Designing a Minibinder against Archaeal SRP19

An arginine in a short helix marks this site on the archaeal signal recognition particle 19 kDa protein, with a second arginine and several lysines around it. The binder is a helical miniprotein of 93 residues. All structures and binding outcomes here are computed, and none is measured.

Target sequence: MGHGDDMVIWLANIDAARSRSEGRKLAKGVSLKGPQLKELSKAAHNIGLQSQRESEKKYPKDRANTDAPLDGRITVTKKYSKSKTLKLLADEVRRLRKEKSDQ

Starting binder: MKEEFKEALEEYIKENIDENKAKNFSKLGNQVIEEVMAEFKKQGKDDSPDANDELEEKAEAIVKKKASSKEQFDKLGDIADILLLDYIDKLEQ

Predicted structure:
Amino acid sequence: MGHGDDMVIWLANIDAARSRSEGRKLAKGVSLKGPQLKELSKAAHNIGLQSQRESEKKYPKDRANTDAPLDGRITVTKKYSKSKTLKLLADEVRRLRKEKSDQ
Amino acid sequence: MKEEFKEALEEYIKENIDENKAKNFSKLGNQVIEEVMAEFKKQGKDDSPDANDELEEKAEAIVKKKASSKEQFDKLGDIADILLLDYIDKLEQ
Repeated sequence: MGHGDDMVIWLANIDAARSRSEGRKLAKGVSLKGPQLKELSKAAHNIGLQSQRESEKKYPKDRANTDAPLDGRITVTKKYSKSKTLKLLADEVRRLRKEKSDQ
Repeated sequence: MKEEFKEALEEYIKENIDENKAKNFSKLGNQVIEEVMAEFKKQGKDDSPDANDELEEKAEAIVKKKASSKEQFDKLGDIADILLLDYIDKLEQ
């Protein structure tokens, strides 16, 4: 209630191909290979969070590097800590990827 | 809880750390466990999202202090994240 701000989740935060120096915030073994914003957005809604995509935002560590990719971010309702939110999102994306491949 | 973390560290080393680096990494990992657990105790049972975010920042600071390379920062950081998530899950019980 008094902490009703949104939480920012960068693709870099959950990307298994990045080191923690490059912005990863979730343990590599449970992070995602090639995460996409629309996967995170759908995962957020599925676990009960409201979200908004900001695909043209550059990760802060990359802003001085013109060669760094535009990874983008989502903002989600702050319901859990960032670490817990990242874990829940990764688990749900993984579930959705499995569901899609079974189709 | 401390013994569970030490077991998780040993499994992590077995799967992720070159054999010739395992002894040094084990020493550093146990130091991270000790200091991160001390921070868990200070927080007590406050499981609010903001409190747990602060704990994550403190754990990262501990890892940064212990790590002497980007590889160590990456690996010890993953250990700290695993400990934090396990701790948060136990608070919810």

The binder's helix 4 lies across target Arg20, the loop from Arg24 to Lys28, and the helix bearing Ser83, Lys84 and Lys87. Its helix 3 mainly meets the target stretch from Lys78 to Ser83. Every change below is in the binder, and each mutant is built on and compared with the reference, the best design so far.

1. What follows from changing Asp53 to Glu, Phe73 to His, Asp74 to Glu and Gly77 to Asp? The mutant is a far poorer predicted binder and cannot be placed reliably on the target. In the reference, Asp53 forms a salt bridge with target Lys78, Phe73 rests against Arg20, and Asp74 pairs with Arg24. Longer acids keep their charge but may overshoot their partners, though no single change can be blamed.

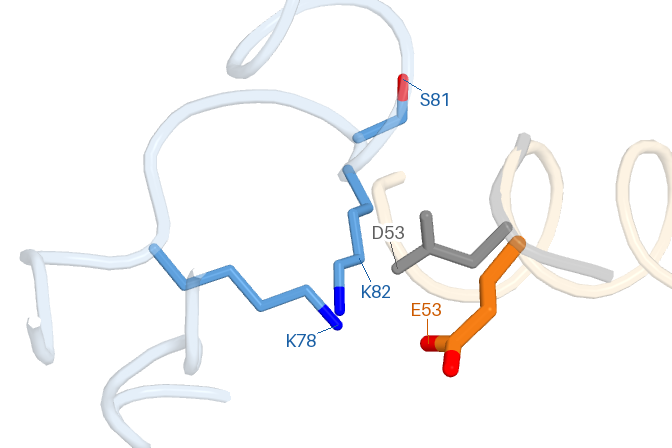
Asp53 to Glu, overlaid on the reference pose near target Lys78, Ser81 and Lys82, with the old side chain gray, the new one orange and target residues blue. Dashes in these pictures mark polar contacts in a single prediction; only those that persist from model to model count as bonds in the text.

2. How does the binder fare with Pro49 to Glu, Asp50 to Trp, Asp53 to Gln and Glu92 to Asp? It becomes a much poorer predicted binder, with no dependable docking position. Pro49 had lain against target Lys79 and Tyr80, while Asp50 and Asp53 shared Lys78. Neutralizing that acidic pair is a plausible cause, but the accompanying changes leave it unproven.

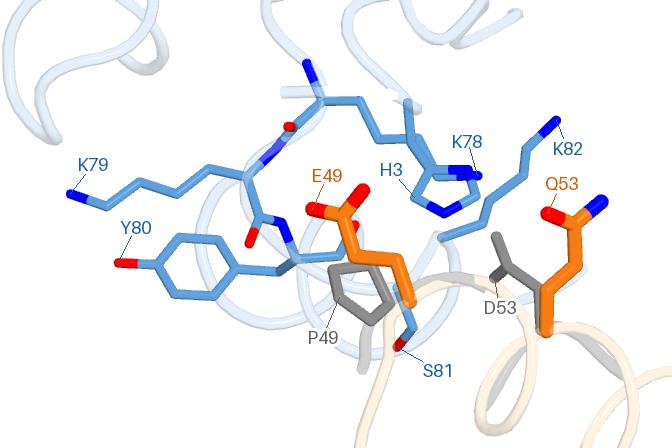
Pro49 to Glu and Asp53 to Gln, overlaid on the reference pose beside target Lys78 to Lys82.

3. What does Asp74 to Tyr do alone? It gives a far poorer predicted binder whose placement is uncertain. This helix 4 aspartate touches target Ser19, hydrogen-bonds to the Arg20 backbone and forms a salt bridge with Arg24. A bulky, neutral ring is probably unable to stand in for a compact carboxylate in that arrangement.

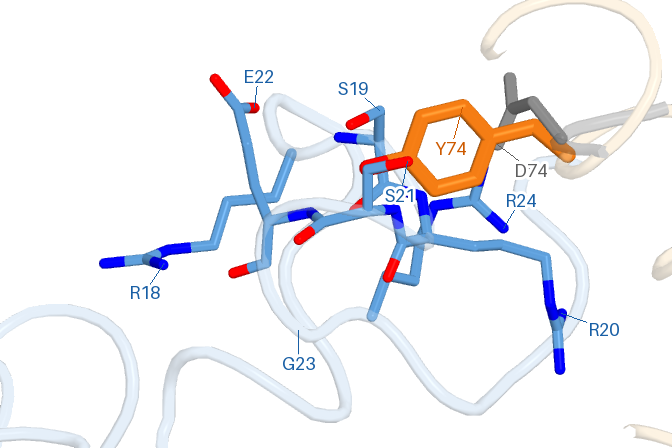
Asp74 to Tyr, overlaid on the reference pose beside target Ser19, Arg20 and Arg24.

4. And Asp81 to Asn, further along helix 4? This mutant is a better predicted binder and becomes the reference. The aspartate hydrogen-bonded to target Ser83 and the Ala27 backbone. Asparagine keeps those bonds, adds one to the Lys25 backbone, and settles against Leu26 and Ala27. An amide can donate hydrogen bonds as well as accept them, which likely suits an exposed stretch of backbone better than a carboxylate does.

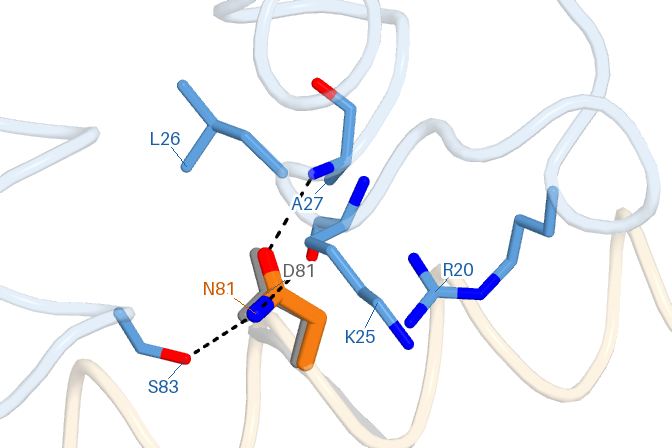
Asp81 to Asn, with target Lys25, Leu26, Ala27 and Ser83.

5. What comes of Glu56 to Met, Gly77 to Ala, Leu85 to Tyr and Glu92 to Met? A much poorer predicted binder results. Ala77 now contacts target Arg20, and Tyr85 lies against Leu26 and Lys87 where leucine met Ser83 and Lys87. However, the methionines give up Glu56's hydrogen bond to Ser83 and Glu92's salt bridge with Lys84, and binder Glu60 and Asn81 both let go of Lys25. The new packing apparently fails to repay the polar losses.

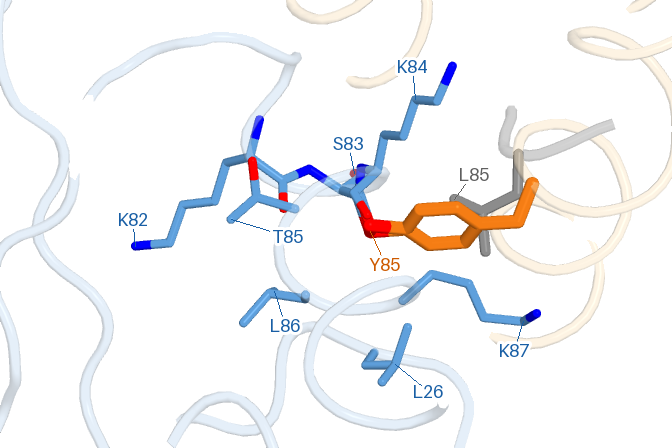
Leu85 to Tyr, with target Leu26, Ser83 and Lys87 among the residues drawn.

6. Where do Asp74 to Ala and Ile88 to Gln lead? They make a far poorer predicted binder, and the complex cannot be modelled with confidence. Ile88 only grazed target Ser81, so suspicion falls on the loss of Asp74's bonds to Arg20 and Arg24. Alanine is too small to crowd anything, which suggests that the carboxylate itself matters, although Gln88 may contribute.

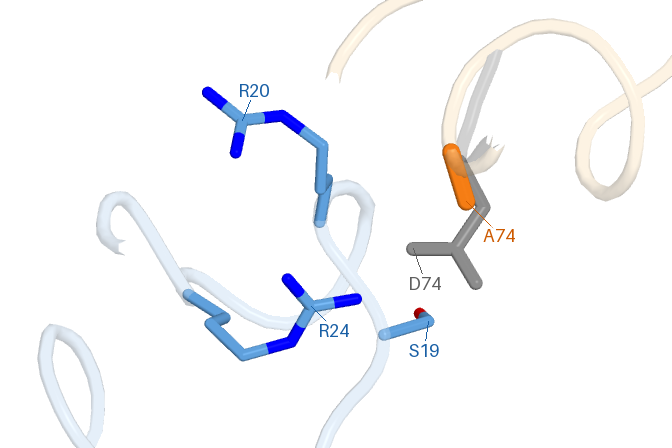
Asp74 to Ala, overlaid on the reference pose with target Ser19, Arg20 and Arg24.

7. What is the effect of Glu7 to Lys, Asp47 to Asn, Glu56 to Asp and Ala59 to Phe? The mutant is a poorer predicted binder by a wide margin, with no trustworthy placement. Of these residues only Glu56 had a lasting contact, its hydrogen bond to target Ser83. The contacts explain little here, though a large ring at position 59 could disturb the packing of helix 3.

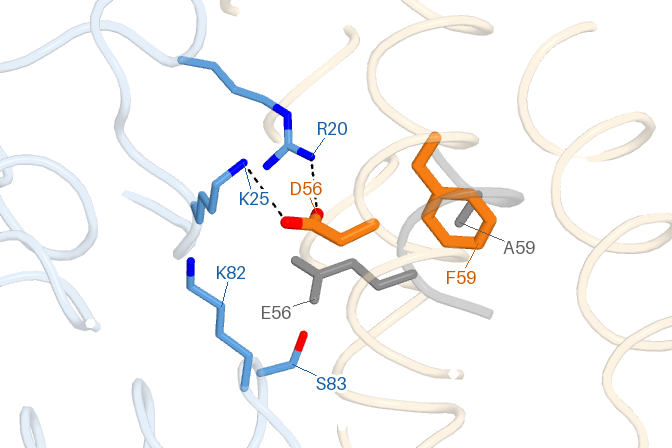
Glu56 to Asp and Ala59 to Phe, with target Arg20, Lys25, Lys82 and Ser83.

8. What about Pro49 to Gln, Asn52 to Thr, Asp53 to Trp and Phe73 to Thr? Together they yield a much poorer predicted binder, whose position on the target is unresolved. Tryptophan removes the carboxylate that held target Lys78 and the Lys82 backbone, and threonine removes the ring beside Arg20. Since these lie in separate parts of the interface, either loss could be responsible, as could the other changes.

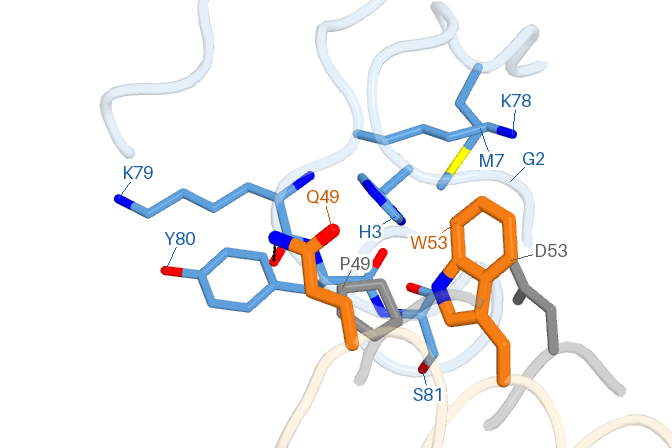
Asp53 to Trp and Pro49 to Gln, with target Lys78 to Ser81 among the residues drawn.

9. How do Asp53 to Arg, Asp78 to Gln, Asn81 to Tyr and Leu85 to Gln play out? This is a far poorer predicted binder, lacking a credible docked arrangement. Arginine brings positive charge to a position facing target Lys78, and Gln78 cannot form the salt bridges that binder Asp78 made with Arg20 and Arg24. Tyrosine also replaces the amide that fitted the target's loop, so several explanations compete.

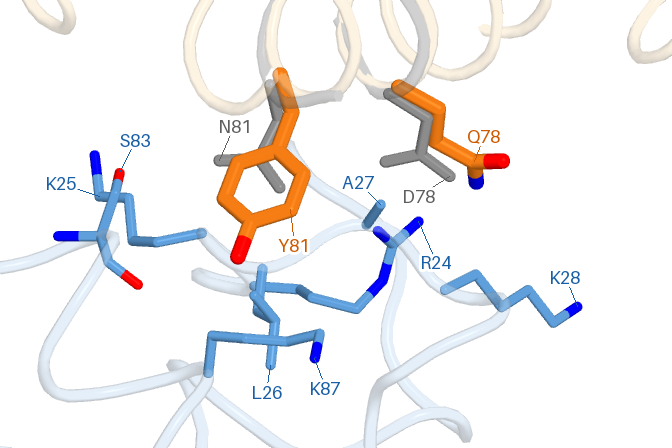
Asn81 to Tyr and Asp78 to Gln, overlaid on the reference pose with target Arg24 to Lys28, Ser83 and Lys87.

10. What happens with Ser26 to Lys, in helix 2? The mutant is about as good a predicted binder as the reference, which stays in place. Neither side chain keeps contact with the target. Elsewhere, binder Glu60 loses its salt bridge with target Lys25 at no evident cost, suggesting that this pairing is dispensable.

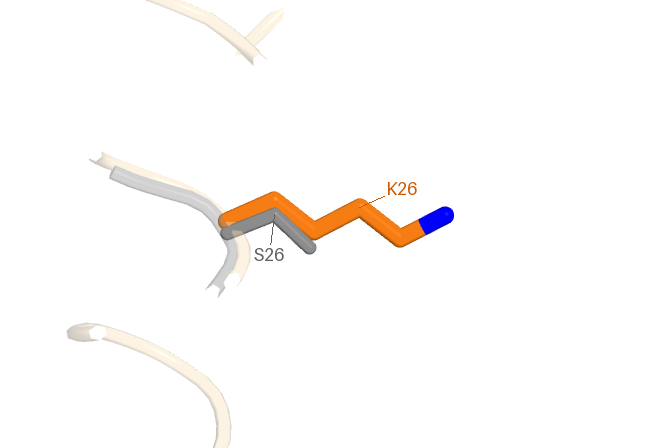
Ser26 to Lys, with no target residue near enough to draw.

11. What do Ser69 to Thr and Ile79 to Leu bring? The result is a better predicted binder, and both changes carry forward. Position 69 is in the loop before helix 4 and position 79 is within that helix, but neither holds a contact with the target before or after. Contacts therefore do not explain the gain. Leucine generally favors helices more than isoleucine does, so a steadier helix 4 is one possibility.

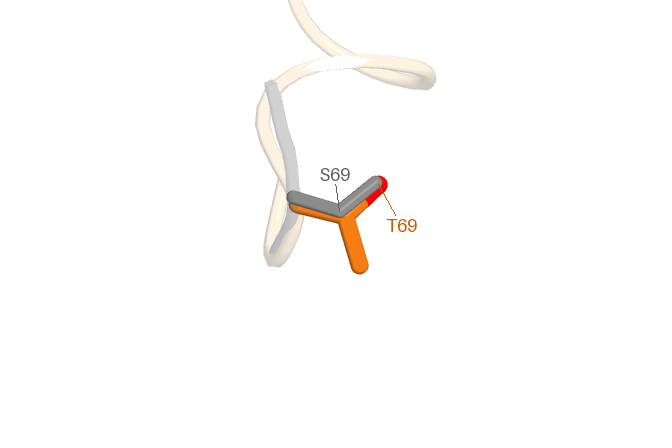
Ser69 to Thr, with no target residue within drawing range.

12. What is the outcome of Phe73 to Ala? The mutant is a much poorer predicted binder and finds no convincing position on the target. The ring had rested on target Arg20, whose long chain and flat, charged end are good partners for an aromatic face. A methyl group offers little of that surface, and this isolated change suggests that the packing is important.

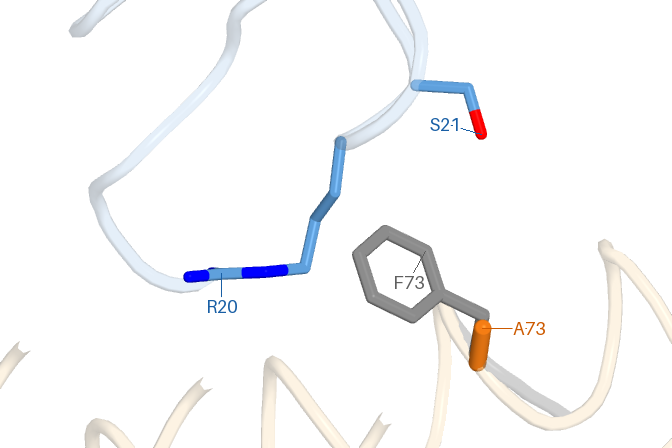
Phe73 to Ala, overlaid on the reference pose with target Arg20 and Ser21.

13. How does the combination of Asp50 to Gly, Glu56 to Asp, Asp74 to Asn and Ile82 to Ser compare? It is a far poorer predicted binder. Asp56 still reaches target Ser83, and Asn74 keeps the contacts with Ser19 and the Arg20 backbone, but the salt bridge with Arg24 is gone. Target Lys78 loses its pairing with both Asp50 and Asp53, and Ser82 only brushes Ala27, where isoleucine had packed. Lost charge pairing is a likely cause, though its share is unknown.

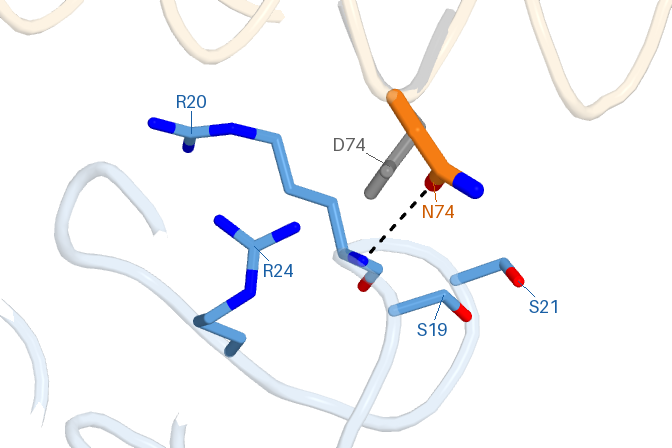
Asp74 to Asn, with target Ser19, Arg20, Ser21 and Arg24.

14. What does Phe73 to Tyr do? It makes neither a better nor a poorer predicted binder to any clear degree, so the reference keeps phenylalanine. Tyrosine lies against target Arg20 as the old ring did, while binder Glu60 again releases Lys25. Taken with the alanine mutant, this implies that the ring matters and the hydroxyl adds little.

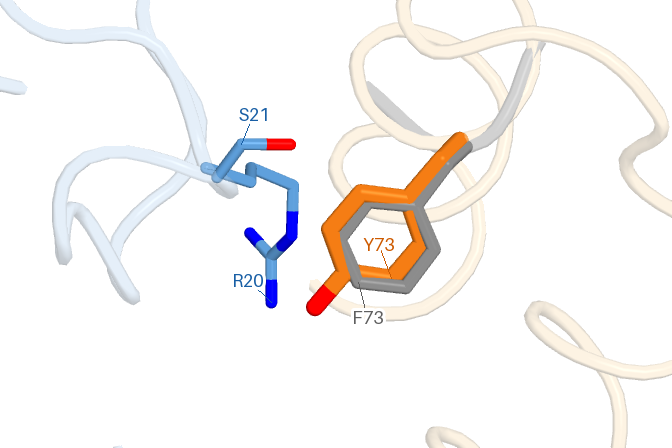
Phe73 to Tyr, with target Arg20 and Ser21.

15. What if Phe73 to Tyr comes with Asp47 to Asn, Ser68 to Lys and Glu92 to Asp? The mutant is a better predicted binder and takes over as the reference. Tyr73 stays on target Arg20, Asp92 preserves the salt bridge with Lys84, and the loop positions 47 and 68 make no lasting contact. Binder Glu60 switches its salt bridge from Lys25 to Arg20, which may help. Tyrosine alone made little difference, and no individual change can claim the gain.

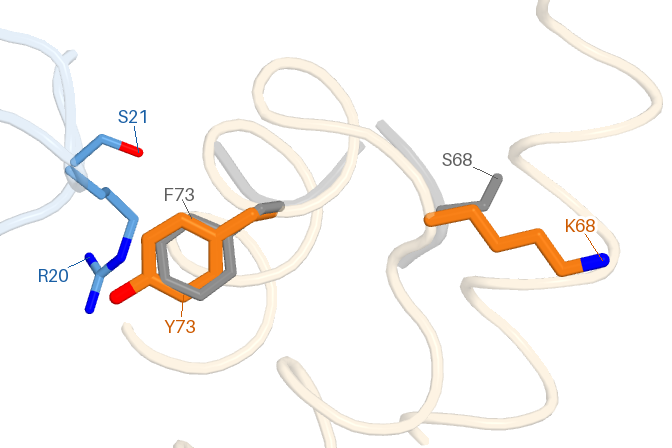
Phe73 to Tyr and Ser68 to Lys, with target Arg20 and Ser21.

16. What results from Asp78 to Asn? The mutant is a far poorer predicted binder. Asparagine still touches target Ala27 and hydrogen-bonds to the Lys28 backbone, but the salt bridges with Arg20 and Arg24 give way to a plain hydrogen bond with Arg24. Binder Asn81 also loses the Lys25 backbone. Since shape hardly changes, charge is the probable reason: the swap that helped against backbone at position 81 is costly against arginines.

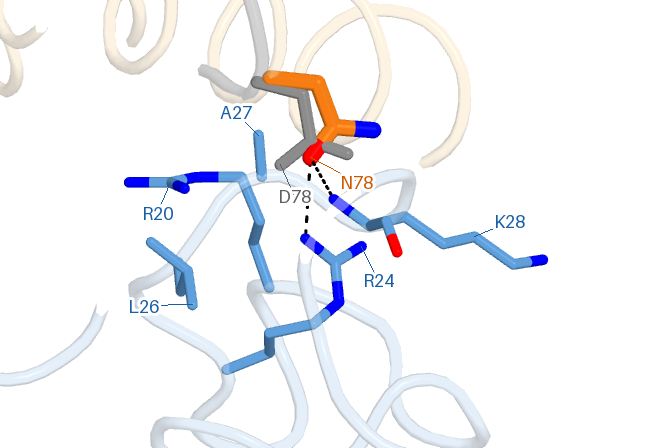
Asp78 to Asn, with target Arg20, Arg24, Ala27 and Lys28.

17. And Pro49 to Gln, Asp50 to Ser, Asp78 to Asn and Asn81 to Met together? They produce a much poorer predicted binder that cannot be docked with any assurance. Asn78 was already damaging alone. In addition, Ser50 has no charge to offer target Lys78, and Met81 cannot reproduce the amide's bonds to the Lys25 and Ala27 backbone, which may compound the harm.

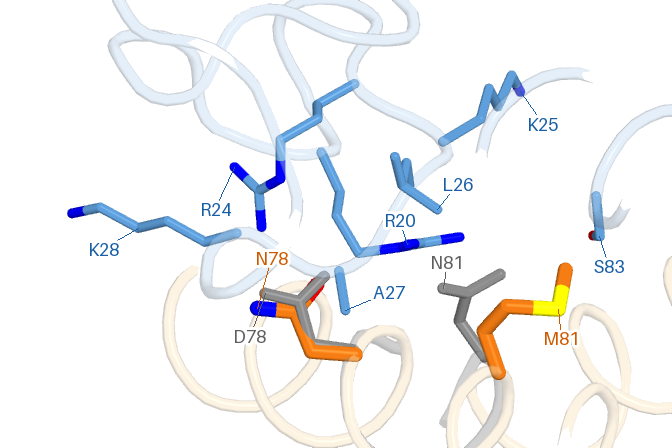
Asp78 to Asn and Asn81 to Met, overlaid on the reference pose with target Arg20, Arg24 to Lys28 and Ser83.

18. What follows from Glu56 to Arg, Lys70 to Glu, Ile88 to Tyr and Asp92 to Arg? This mutant is a poorer predicted binder. Glu70 gains a hydrogen bond to target Ser21, which Tyr73 now also touches. Arg56, however, trades the Ser83 hydrogen bond for packing on Lys82, Tyr88 drifts out of contact, and Arg92 forfeits the salt bridge with Lys84. Turning acids into arginines beside target lysines probably outweighs the additions.

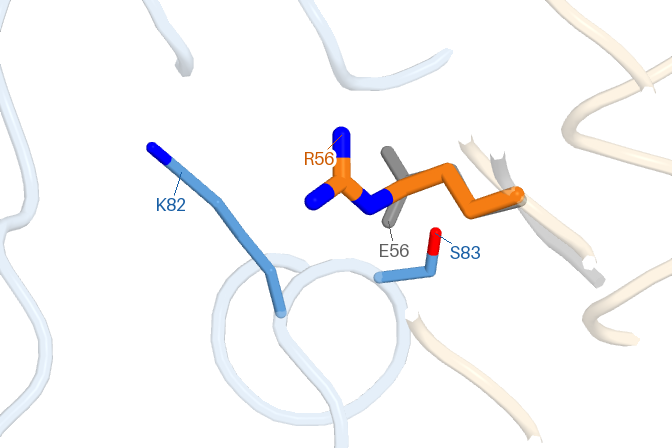
Glu56 to Arg, with target Lys82 and Ser83.

19. How does the binder respond to Glu56 to Asn, Glu60 to Asp, Asp78 to Trp and Asn81 to Phe? It turns into a far poorer predicted binder, with no reliable model of the complex. Large rings replace the carboxylate that served target Arg20 and Arg24 and the amide that bonded to the loop backbone. Lost charge and crowding are both plausible, and the shorter residues at 56 and 60 may miss Ser83 and Arg20.

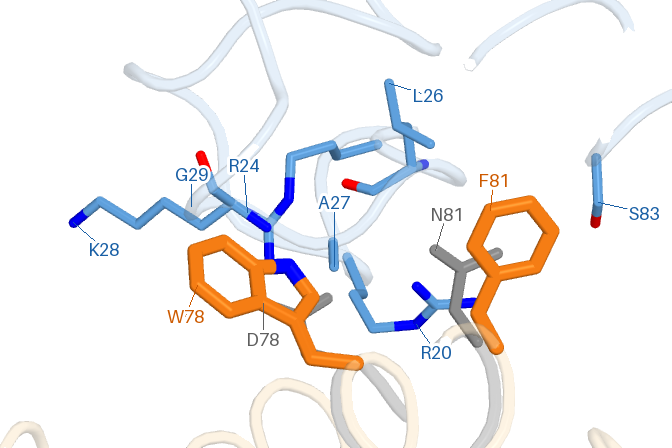
Asp78 to Trp and Asn81 to Phe, overlaid on the reference pose with target Arg20, Arg24 and Leu26 to Gly29.

The best design overall is mutant 15, a far better predicted binder than the start, with a confidently modelled interface. It carries Asp47 to Asn, Ser68 to Lys, Ser69 to Thr, Phe73 to Tyr, Ile79 to Leu, Asp81 to Asn and Glu92 to Asp.

Final binder: MKEEFKEALEEYIKENIDENKAKNFSKLGNQVIEEVMAEFKKQGKDNSPDANDELEEKAEAIVKKKAKTKEQYDKLGDLANILLLDYIDKLDQ

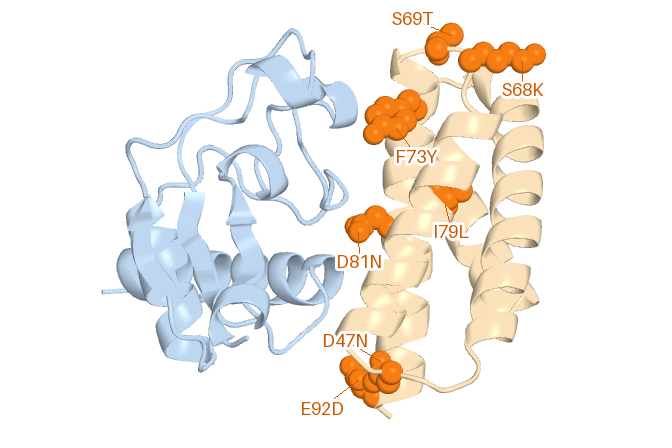
The whole final complex, with the target pale blue, the binder pale orange and side chains that differ from the start as orange spheres.

The predictions favor a binder that surrounds target Arg20 and Arg24 with aspartates at positions 74 and 78 and an aromatic ring, Phe or Tyr, at 73. At 81 they favor asparagine, facing the backbone of target Lys25 and Ala27. These preferences have the firmest support, because each position was changed alone.

Less directly, they favor keeping binder Asp50 and Asp53 at target Lys78, Glu56 at Ser83, Glu60 near Arg20, and acids at 89 and 92 for Lys84. Binder Pro49, Ile82 and Leu85 supply nonpolar packing against target Tyr80, Ala27 and Lys87 respectively. The predictions argue against neutralizing or reversing the acids that face the target's basic residues, stripping the ring from 73, and putting bulky side chains at 74, 78 or 81.